Substitutions in a nanobody designed against ribosomal protein eL33

The starting design is a 125-residue nanobody (VHH), modelled with its CDR3 lying along a basic loop of the target, large ribosomal subunit protein eL33 from the DPANN group of archaea. All structures and binding outcomes here are computed predictions, with no measured affinities behind them.

Target sequence: MKARIVSFRRSRRRQNTKQVILKVENVDSKDKTKDLIGKEMIWKSPSGKEIKGKVSNFHGNSGAVRVILSKGVPGQAIGEEVELK

Starting nanobody: DVQLVESGGGLVQPGGSLRLSCAASGRFSSDNSMGWFRQAPGKAREFVVAINGDYTPPDAVSLEGRFTISRDNAKNTVYLQINSLRPEDTAVYYCASSDGEEGFLIIDEEDVDYWGQGTLVTVSS

Predicted complex (target, then binder):
Amino acid sequence: MKARIVSFRRSRRRQNTKQVILKVENVDSKDKTKDLIGKEMIWKSPSGKEIKGKVSNFHGNSGAVRVILSKGVPGQAIGEEVELK
Amino acid sequence: DVQLVESGGGLVQPGGSLRLSCAASGRFSSDNSMGWFRQAPGKAREFVVAINGDYTPPDAVSLEGRFTISRDNAKNTVYLQINSLRPEDTAVYYCASSDGEEGFLIIDEEDVDYWGQGTLVTVSS
Repeated sequence: MKARIVSFRRSRRRQNTKQVILKVENVDSKDKTKDLIGKEMIWKSPSGKEIKGKVSNFHGNSGAVRVILSKGVPGQAIGEEVELK
Repeated sequence: DVQLVESGGGLVQPGGSLRLSCAASGRFSSDNSMGWFRQAPGKAREFVVAINGDYTPPDAVSLEGRFTISRDNAKNTVYLQINSLRPEDTAVYYCASSDGEEGFLIIDEEDVDYWGQGTLVTVSS
């Protein structure tokens, strides 16, 4: 399924580029996110390297999810479409 | 303005268990991320486990589930249960907290706002 990286999570000190919010296509409520927990997100760098993450929890009540990544992604990843599988 | 006080460290035998406690006081919210880091002699401090609300990520020092975090909001206290202790678990264990956004997790040392003093866990026969 398709999703879009919307933002990084923030500590008081900085953005944490390992923690992102995804807006998932056709998922518009918190209840619909239950099946997404644990799904894998893959982001591909311009050089073709992959950074992987997993859906950790819902975010808000409108169908967004939180993802914890194995490595931080660059700021240019915001707005990019990714696949959840 | 947040104080974190760890307790429960000590000397244990390999294979044993310990429960560490971290009491938070001062200007503390149950929405804050809390977690545990540890530092073995001569090593960098490393992430162990964190909690925020109902979510806990896999522990960084093991994916085997030997480390379990829990929170008692009535007492503003988090606990670290350490099972099947091994000599390599010998370290000073630090409680940590962050004032980040709702749902933020303290998985990196750079994002920690408040540290406890540390409690020593020594594993020996």

Residues are numbered sequentially along each chain, without an antibody numbering scheme. Binder E101, D108, D111 and D113 form salt bridges with target R9, R13, R14 and K18, while binder F104 and I107 rest against the loop and neighbouring Q19. From CDR2, Y55 meets a target strand at S56. Each round modifies the best design so far, called the baseline, and is compared with it.

Round 1. E101Y reads as a large loss in predicted affinity. In CDR3, E101 forms a salt bridge with target R9 and a main-chain hydrogen bond with R10, lying against both. The variant has no reliable pose. Tyrosine is bulkier and uncharged, so losing the ion pair is a plausible cause. The baseline stands.

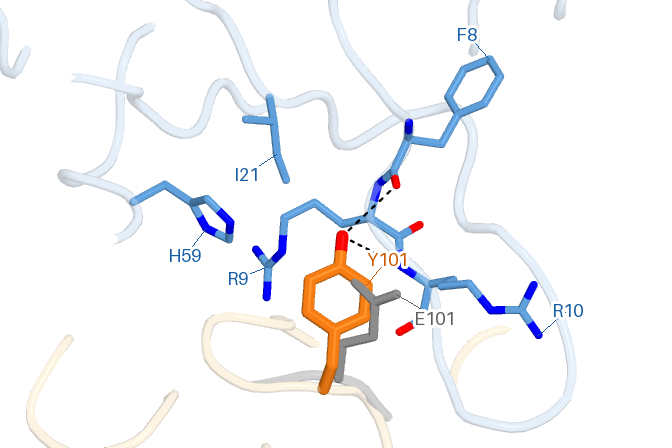
E101Y near target R9 and R10, with the old side chain in gray, the new one in orange and target residues in blue. Dashes in these pictures mark polar contacts in a single prediction; the text counts only contacts that most of the models share.

Round 2. For G53R, predicted binding is weakened relative to the baseline. G53 in CDR2 has no persistent target contact, and the variant cannot be placed with confidence. The contacts do not explain the loss, and the substitution is not kept.

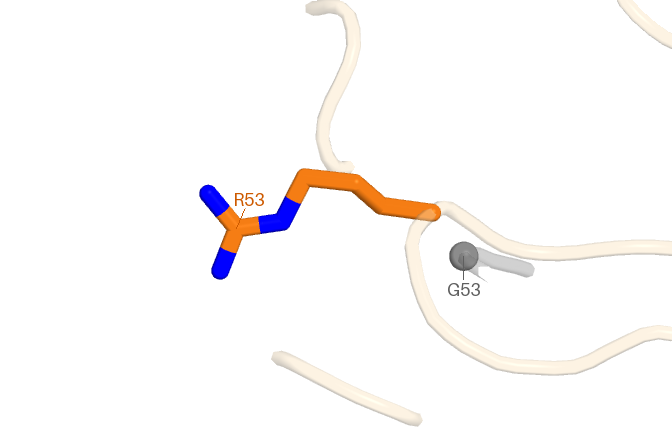
G53R, with no target residue near enough to draw.

Round 3. With D54N/G100D, the modelled hold on the target is much looser. D54 in CDR2 has no stable contact at this stage, while G100 in CDR3 grazes target R10, S11 and R12. No dependable pose emerges. Aspartate might crowd the loop or restrict a backbone that needs glycine, but the two effects cannot be separated. Both substitutions are dropped.

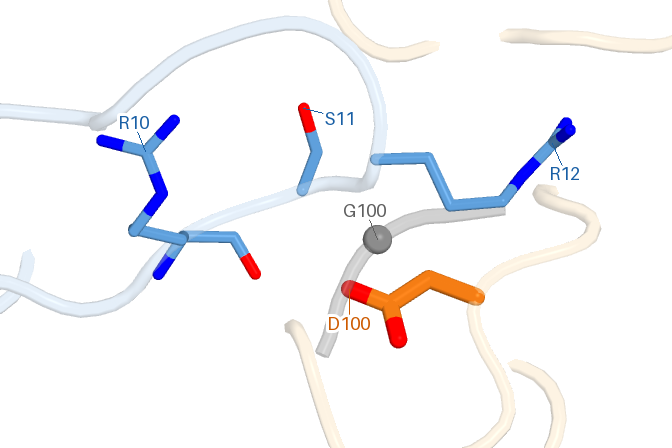
G100D beside target R10, S11 and R12.

Round 4. Modelling D54E/F104L suggests poorer binding. D54 again has no lasting contact to lose, whereas F104 in CDR3 lies against target R9, R10, S11, N16 and Q19. The variant's placement is uncertain. Leucine stays hydrophobic but lacks the flat ring that suits arginine and amide side chains, which may matter, although D54E could also contribute. The baseline is unchanged.

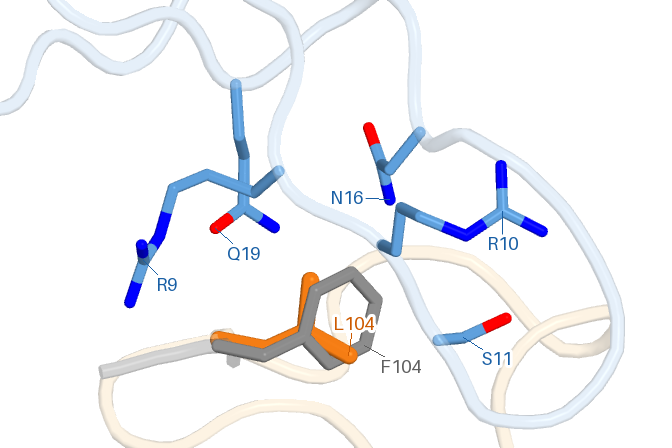
F104L among target R9, R10, S11, N16 and Q19.

Round 5. If I106V is introduced, binding is expected to improve. The substitution removes one methylene group from a CDR3 residue between L105 and I107, both of which touch the target. Neither isoleucine nor valine makes a regular contact itself, so any benefit is presumably indirect. I106V enters the baseline.

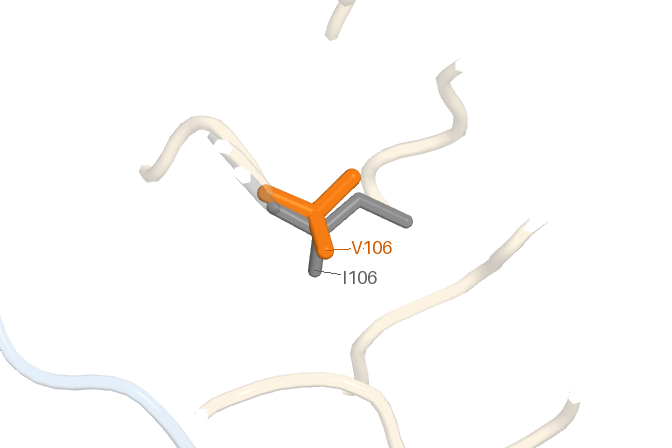
I106V, with no target residue within drawing range.

Round 6. D108K/D113E is predicted to cost a great deal of affinity. In CDR3, D108 pairs with target R14 and K18 and hydrogen-bonds to N16, while D113 pairs with R13. The variant finds no convincing pose. Lysine puts a positive charge beside two others, making repulsion a likely factor, though the longer acid at 113 may also fit poorly. Neither is retained.

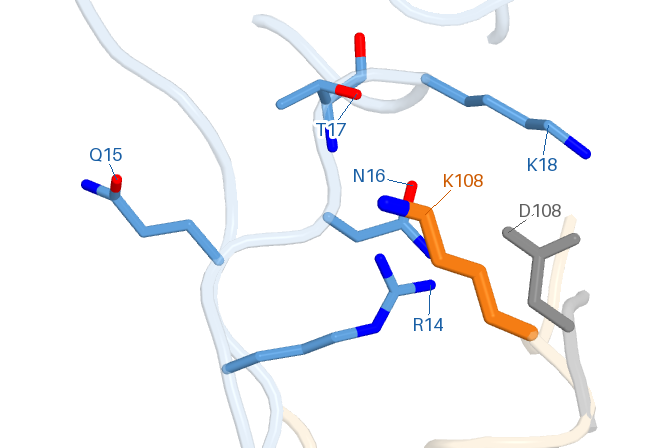
D108K near target R14, N16 and K18, with the variant superimposed on the earlier design's pose.

Round 7. For Y55F, computed binding is essentially unchanged. Y55 in CDR2 only brushes target S56 and N57 in the current baseline. Phenylalanine settles against N57, and elsewhere binder D113 gains a salt bridge with target R12. The tyrosine hydroxyl appears dispensable, but the new contacts bring no clear advantage, so Y55 stays.

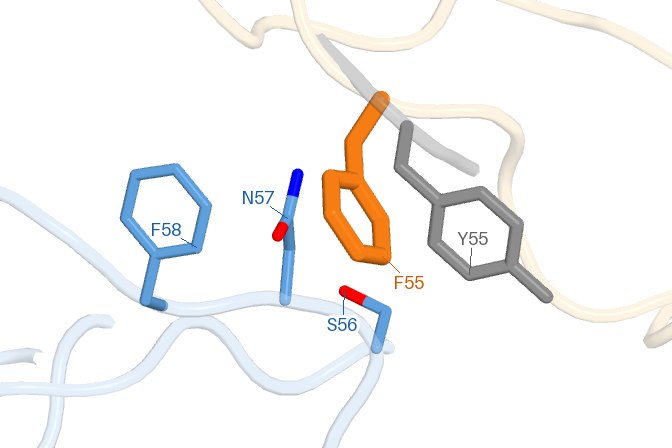
Y55F alongside target S56, N57 and F58.

Round 8. D59R/E110G leaves the predicted grip far looser. D59 in CDR2 makes no consistent contact, while E110 in CDR3 rests against target R14. No trustworthy pose is obtained. Together the substitutions remove two acids and add an arginine, which probably suits this basic surface poorly, though their separate shares are unknown. The pair is discarded.

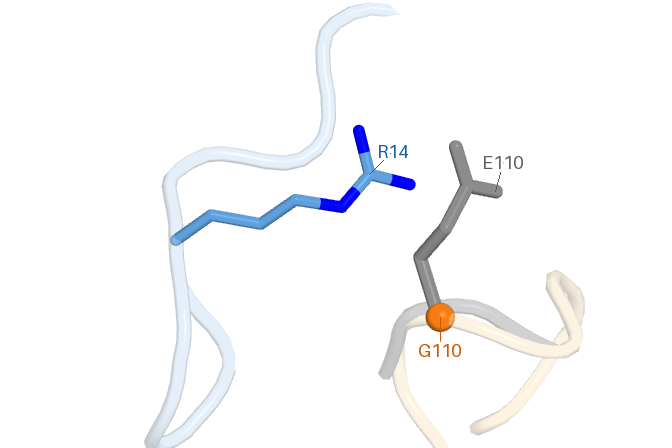
E110G near target R14, with the variant overlaid on the earlier design's pose.

Round 9. Calculations on D111E point to much poorer binding. D111 in CDR3 hydrogen-bonds to target S11 and N16 and forms a salt bridge with R14. With glutamate, the pose is no longer well defined. Because the charge is preserved, the likely problem is reach: one extra methylene could move the carboxylate out of register with its partners. D111 remains.

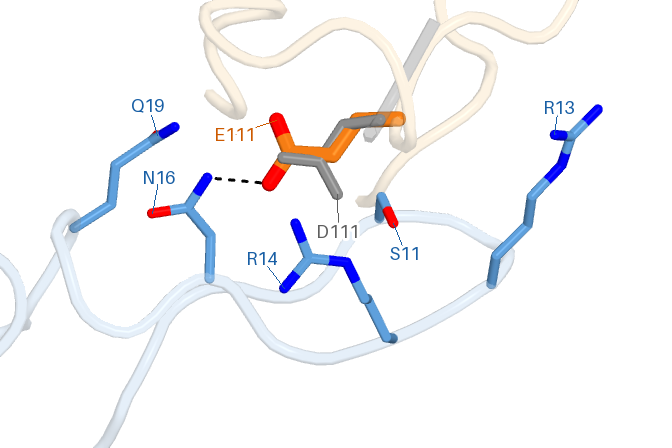
D111E among target S11, R13, R14, N16 and Q19.

Round 10. Introducing P58H is expected to strengthen binding. P58 in CDR2 has no sustained contact, whereas histidine lies against I68 on a target strand. Binder T56 also gains a hydrogen bond to target N57. The imidazole offers a flat surface to the isoleucine, and removing proline may let CDR2 settle closer. P58H joins I106V in the baseline.

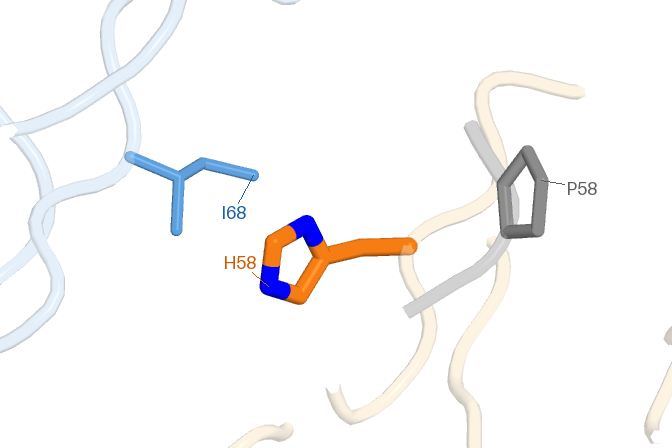
P58H beside target I68, with the previous binder superimposed on the new pose.

Round 11. D54W/G103D registers as a large drop in predicted affinity. In the updated baseline, D54 in CDR2 forms a salt bridge with target R66, and G103 in CDR3 lightly touches R9 and R66. The variant cannot be positioned reliably. Tryptophan removes the ion pair, and aspartate may not fit where glycine sits, so either could be responsible. Neither is carried forward.

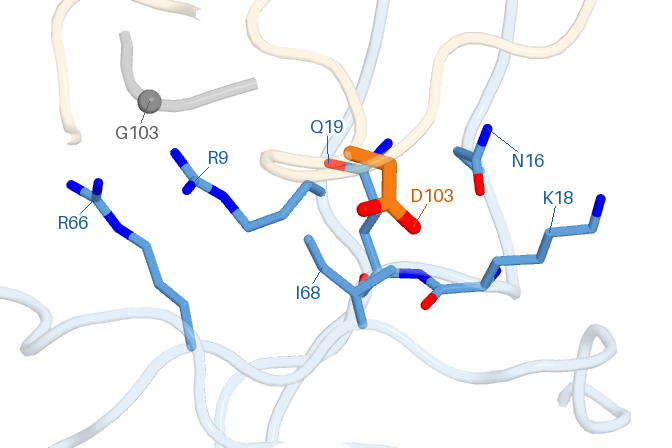
G103D near target R9, Q19, R66 and I68, with the variant placed on the earlier design's pose.

Round 12. For D31S/G53R, predicted binding is improved relative to the baseline. Neither position 31 in CDR1 nor position 53 in CDR2 holds a target contact before or after, so the interface offers no explanation. G53R alone was unfavorable in round 2, but the baseline has since changed and D31S is untested alone, so neither can take the credit. Both are adopted.

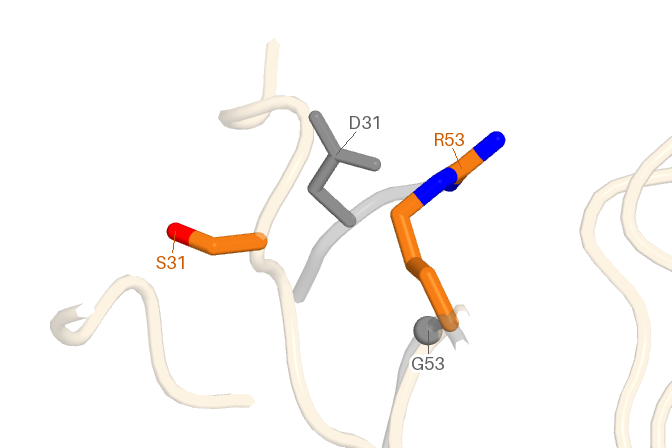
D31S/G53R, with no target residue close enough to show.

Round 13. T56P loosens the modelled hold on the target. T56 in CDR2 lies against target S56 and N57 and hydrogen-bonds to N57, whereas proline only skims S56. Binder Y55 gains a backbone hydrogen bond to target N57, and binder E101 gains packing against R9, but these apparently do not compensate. Proline lacks both a hydroxyl and a backbone NH, which may make it a poor partner for this polar strand. T56 is kept.

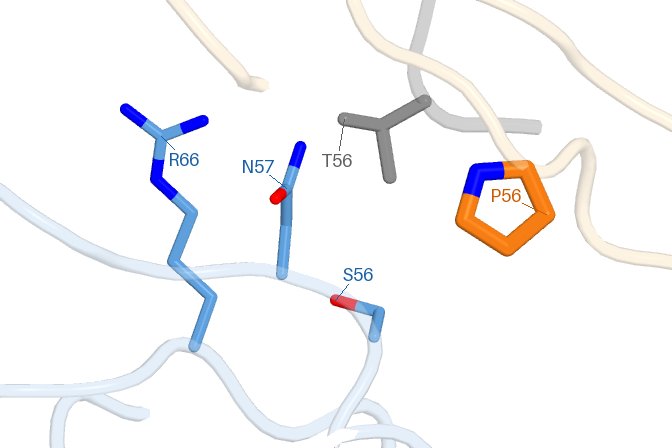
T56P near target S56, N57 and R66.

Round 14. Modelling E102Y/F104I indicates far weaker binding. In CDR3, E102 makes a backbone hydrogen bond to target R9 and a salt bridge with R66, while F104 covers its patch from R9 to Q19. The variant has no credible pose. The loss of the charge, the ring or both could account for this, and the baseline stands.

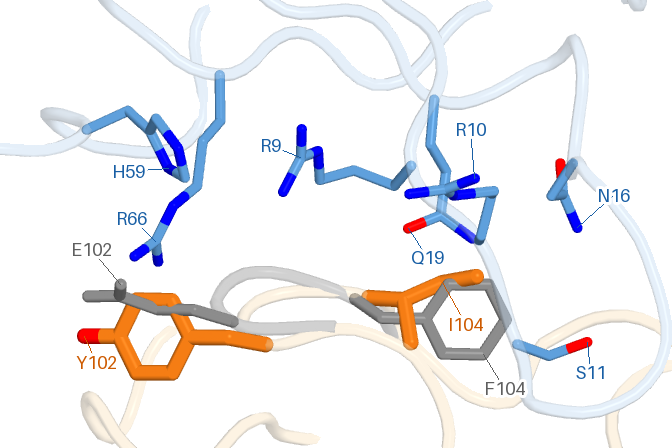
E102Y/F104I near target R9, R10, S11, N16, Q19 and R66, with the variant overlaid on the earlier design's pose.

Round 15. If E110L is introduced, binding is predicted to weaken sharply. E110 lies against target R14 without a defined salt bridge, and the leucine variant yields no secure pose. Leucine keeps similar bulk but no charge, which suggests that the acid matters beside this arginine, consistent with round 8. E110 stays.

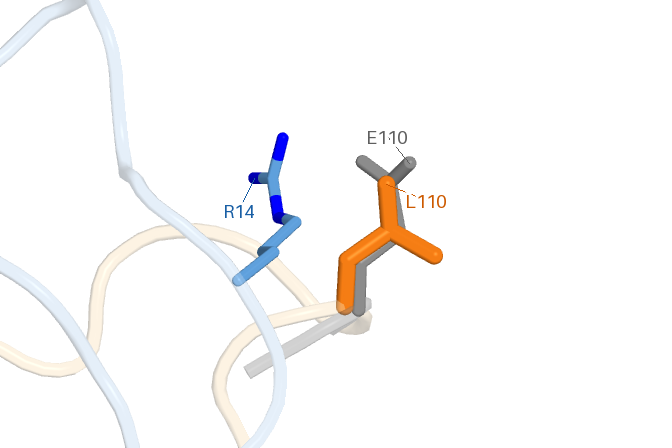
E110L beside target R14, with the variant set onto the earlier design's pose.

Round 16. F104I amounts to a large loss in computed affinity. Isoleucine still touches target R9, R10 and S11 but loses phenylalanine's contacts with N16 and Q19. Added packing of binder E101 on R9 and binder D113 on R12 does not make up for it. The branched side chain seems unable to span the patch, a reading that also fits rounds 4 and 14. F104 is retained.

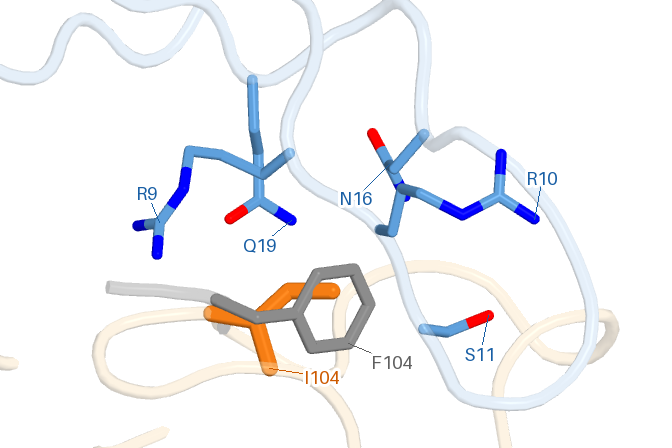
F104I among target R9, R10, S11, N16 and Q19.

The best design overall is the round 12 baseline, carrying D31S/G53R/P58H/I106V. It has a confidently modelled interface and is predicted to bind far better than the start.

Final nanobody: DVQLVESGGGLVQPGGSLRLSCAASGRFSSSNSMGWFRQAPGKAREFVVAINRDYTPHDAVSLEGRFTISRDNAKNTVYLQINSLRPEDTAVYYCASSDGEEGFLVIDEEDVDYWGQGTLVTVSS

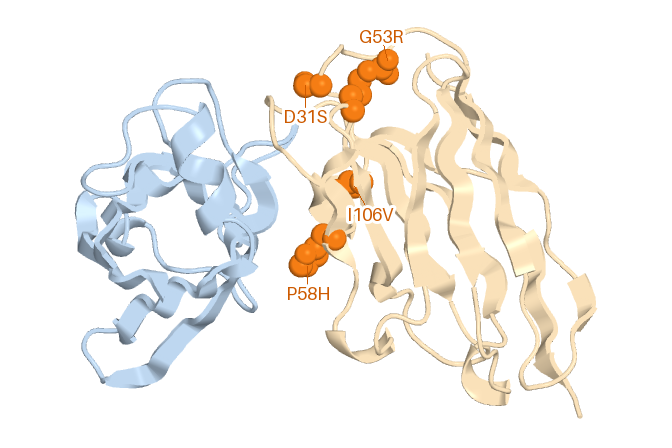
The whole final complex, with the target in pale blue, the binder in pale orange and side chains that differ from the start as orange spheres.

Against this target, the predictions favor an acidic CDR3 fitted closely to the basic loop. Single substitutions support glutamate at binder 101 for target R9, glutamate at 110 beside R14, the shorter aspartate at 111 for S11, R14 and N16, and phenylalanine's ring at 104 to reach from R9 to Q19. The model also pairs binder D108 with target R14 and K18, D113 with R13, and D54 and E102 with R66, although these acids were changed only in combination.

On the target's strands, the predictions favor histidine at binder 58 against I68 and threonine at binder 56 for hydrogen bonding to N57, while either tyrosine or phenylalanine serves at 55. Away from the contacts, they favor V106 and the S31/R53 pair, for reasons that remain unclear. They argue against neutralizing or reversing the acids that face the loop, lengthening D111, replacing F104 with an aliphatic residue, or placing proline at binder position 56.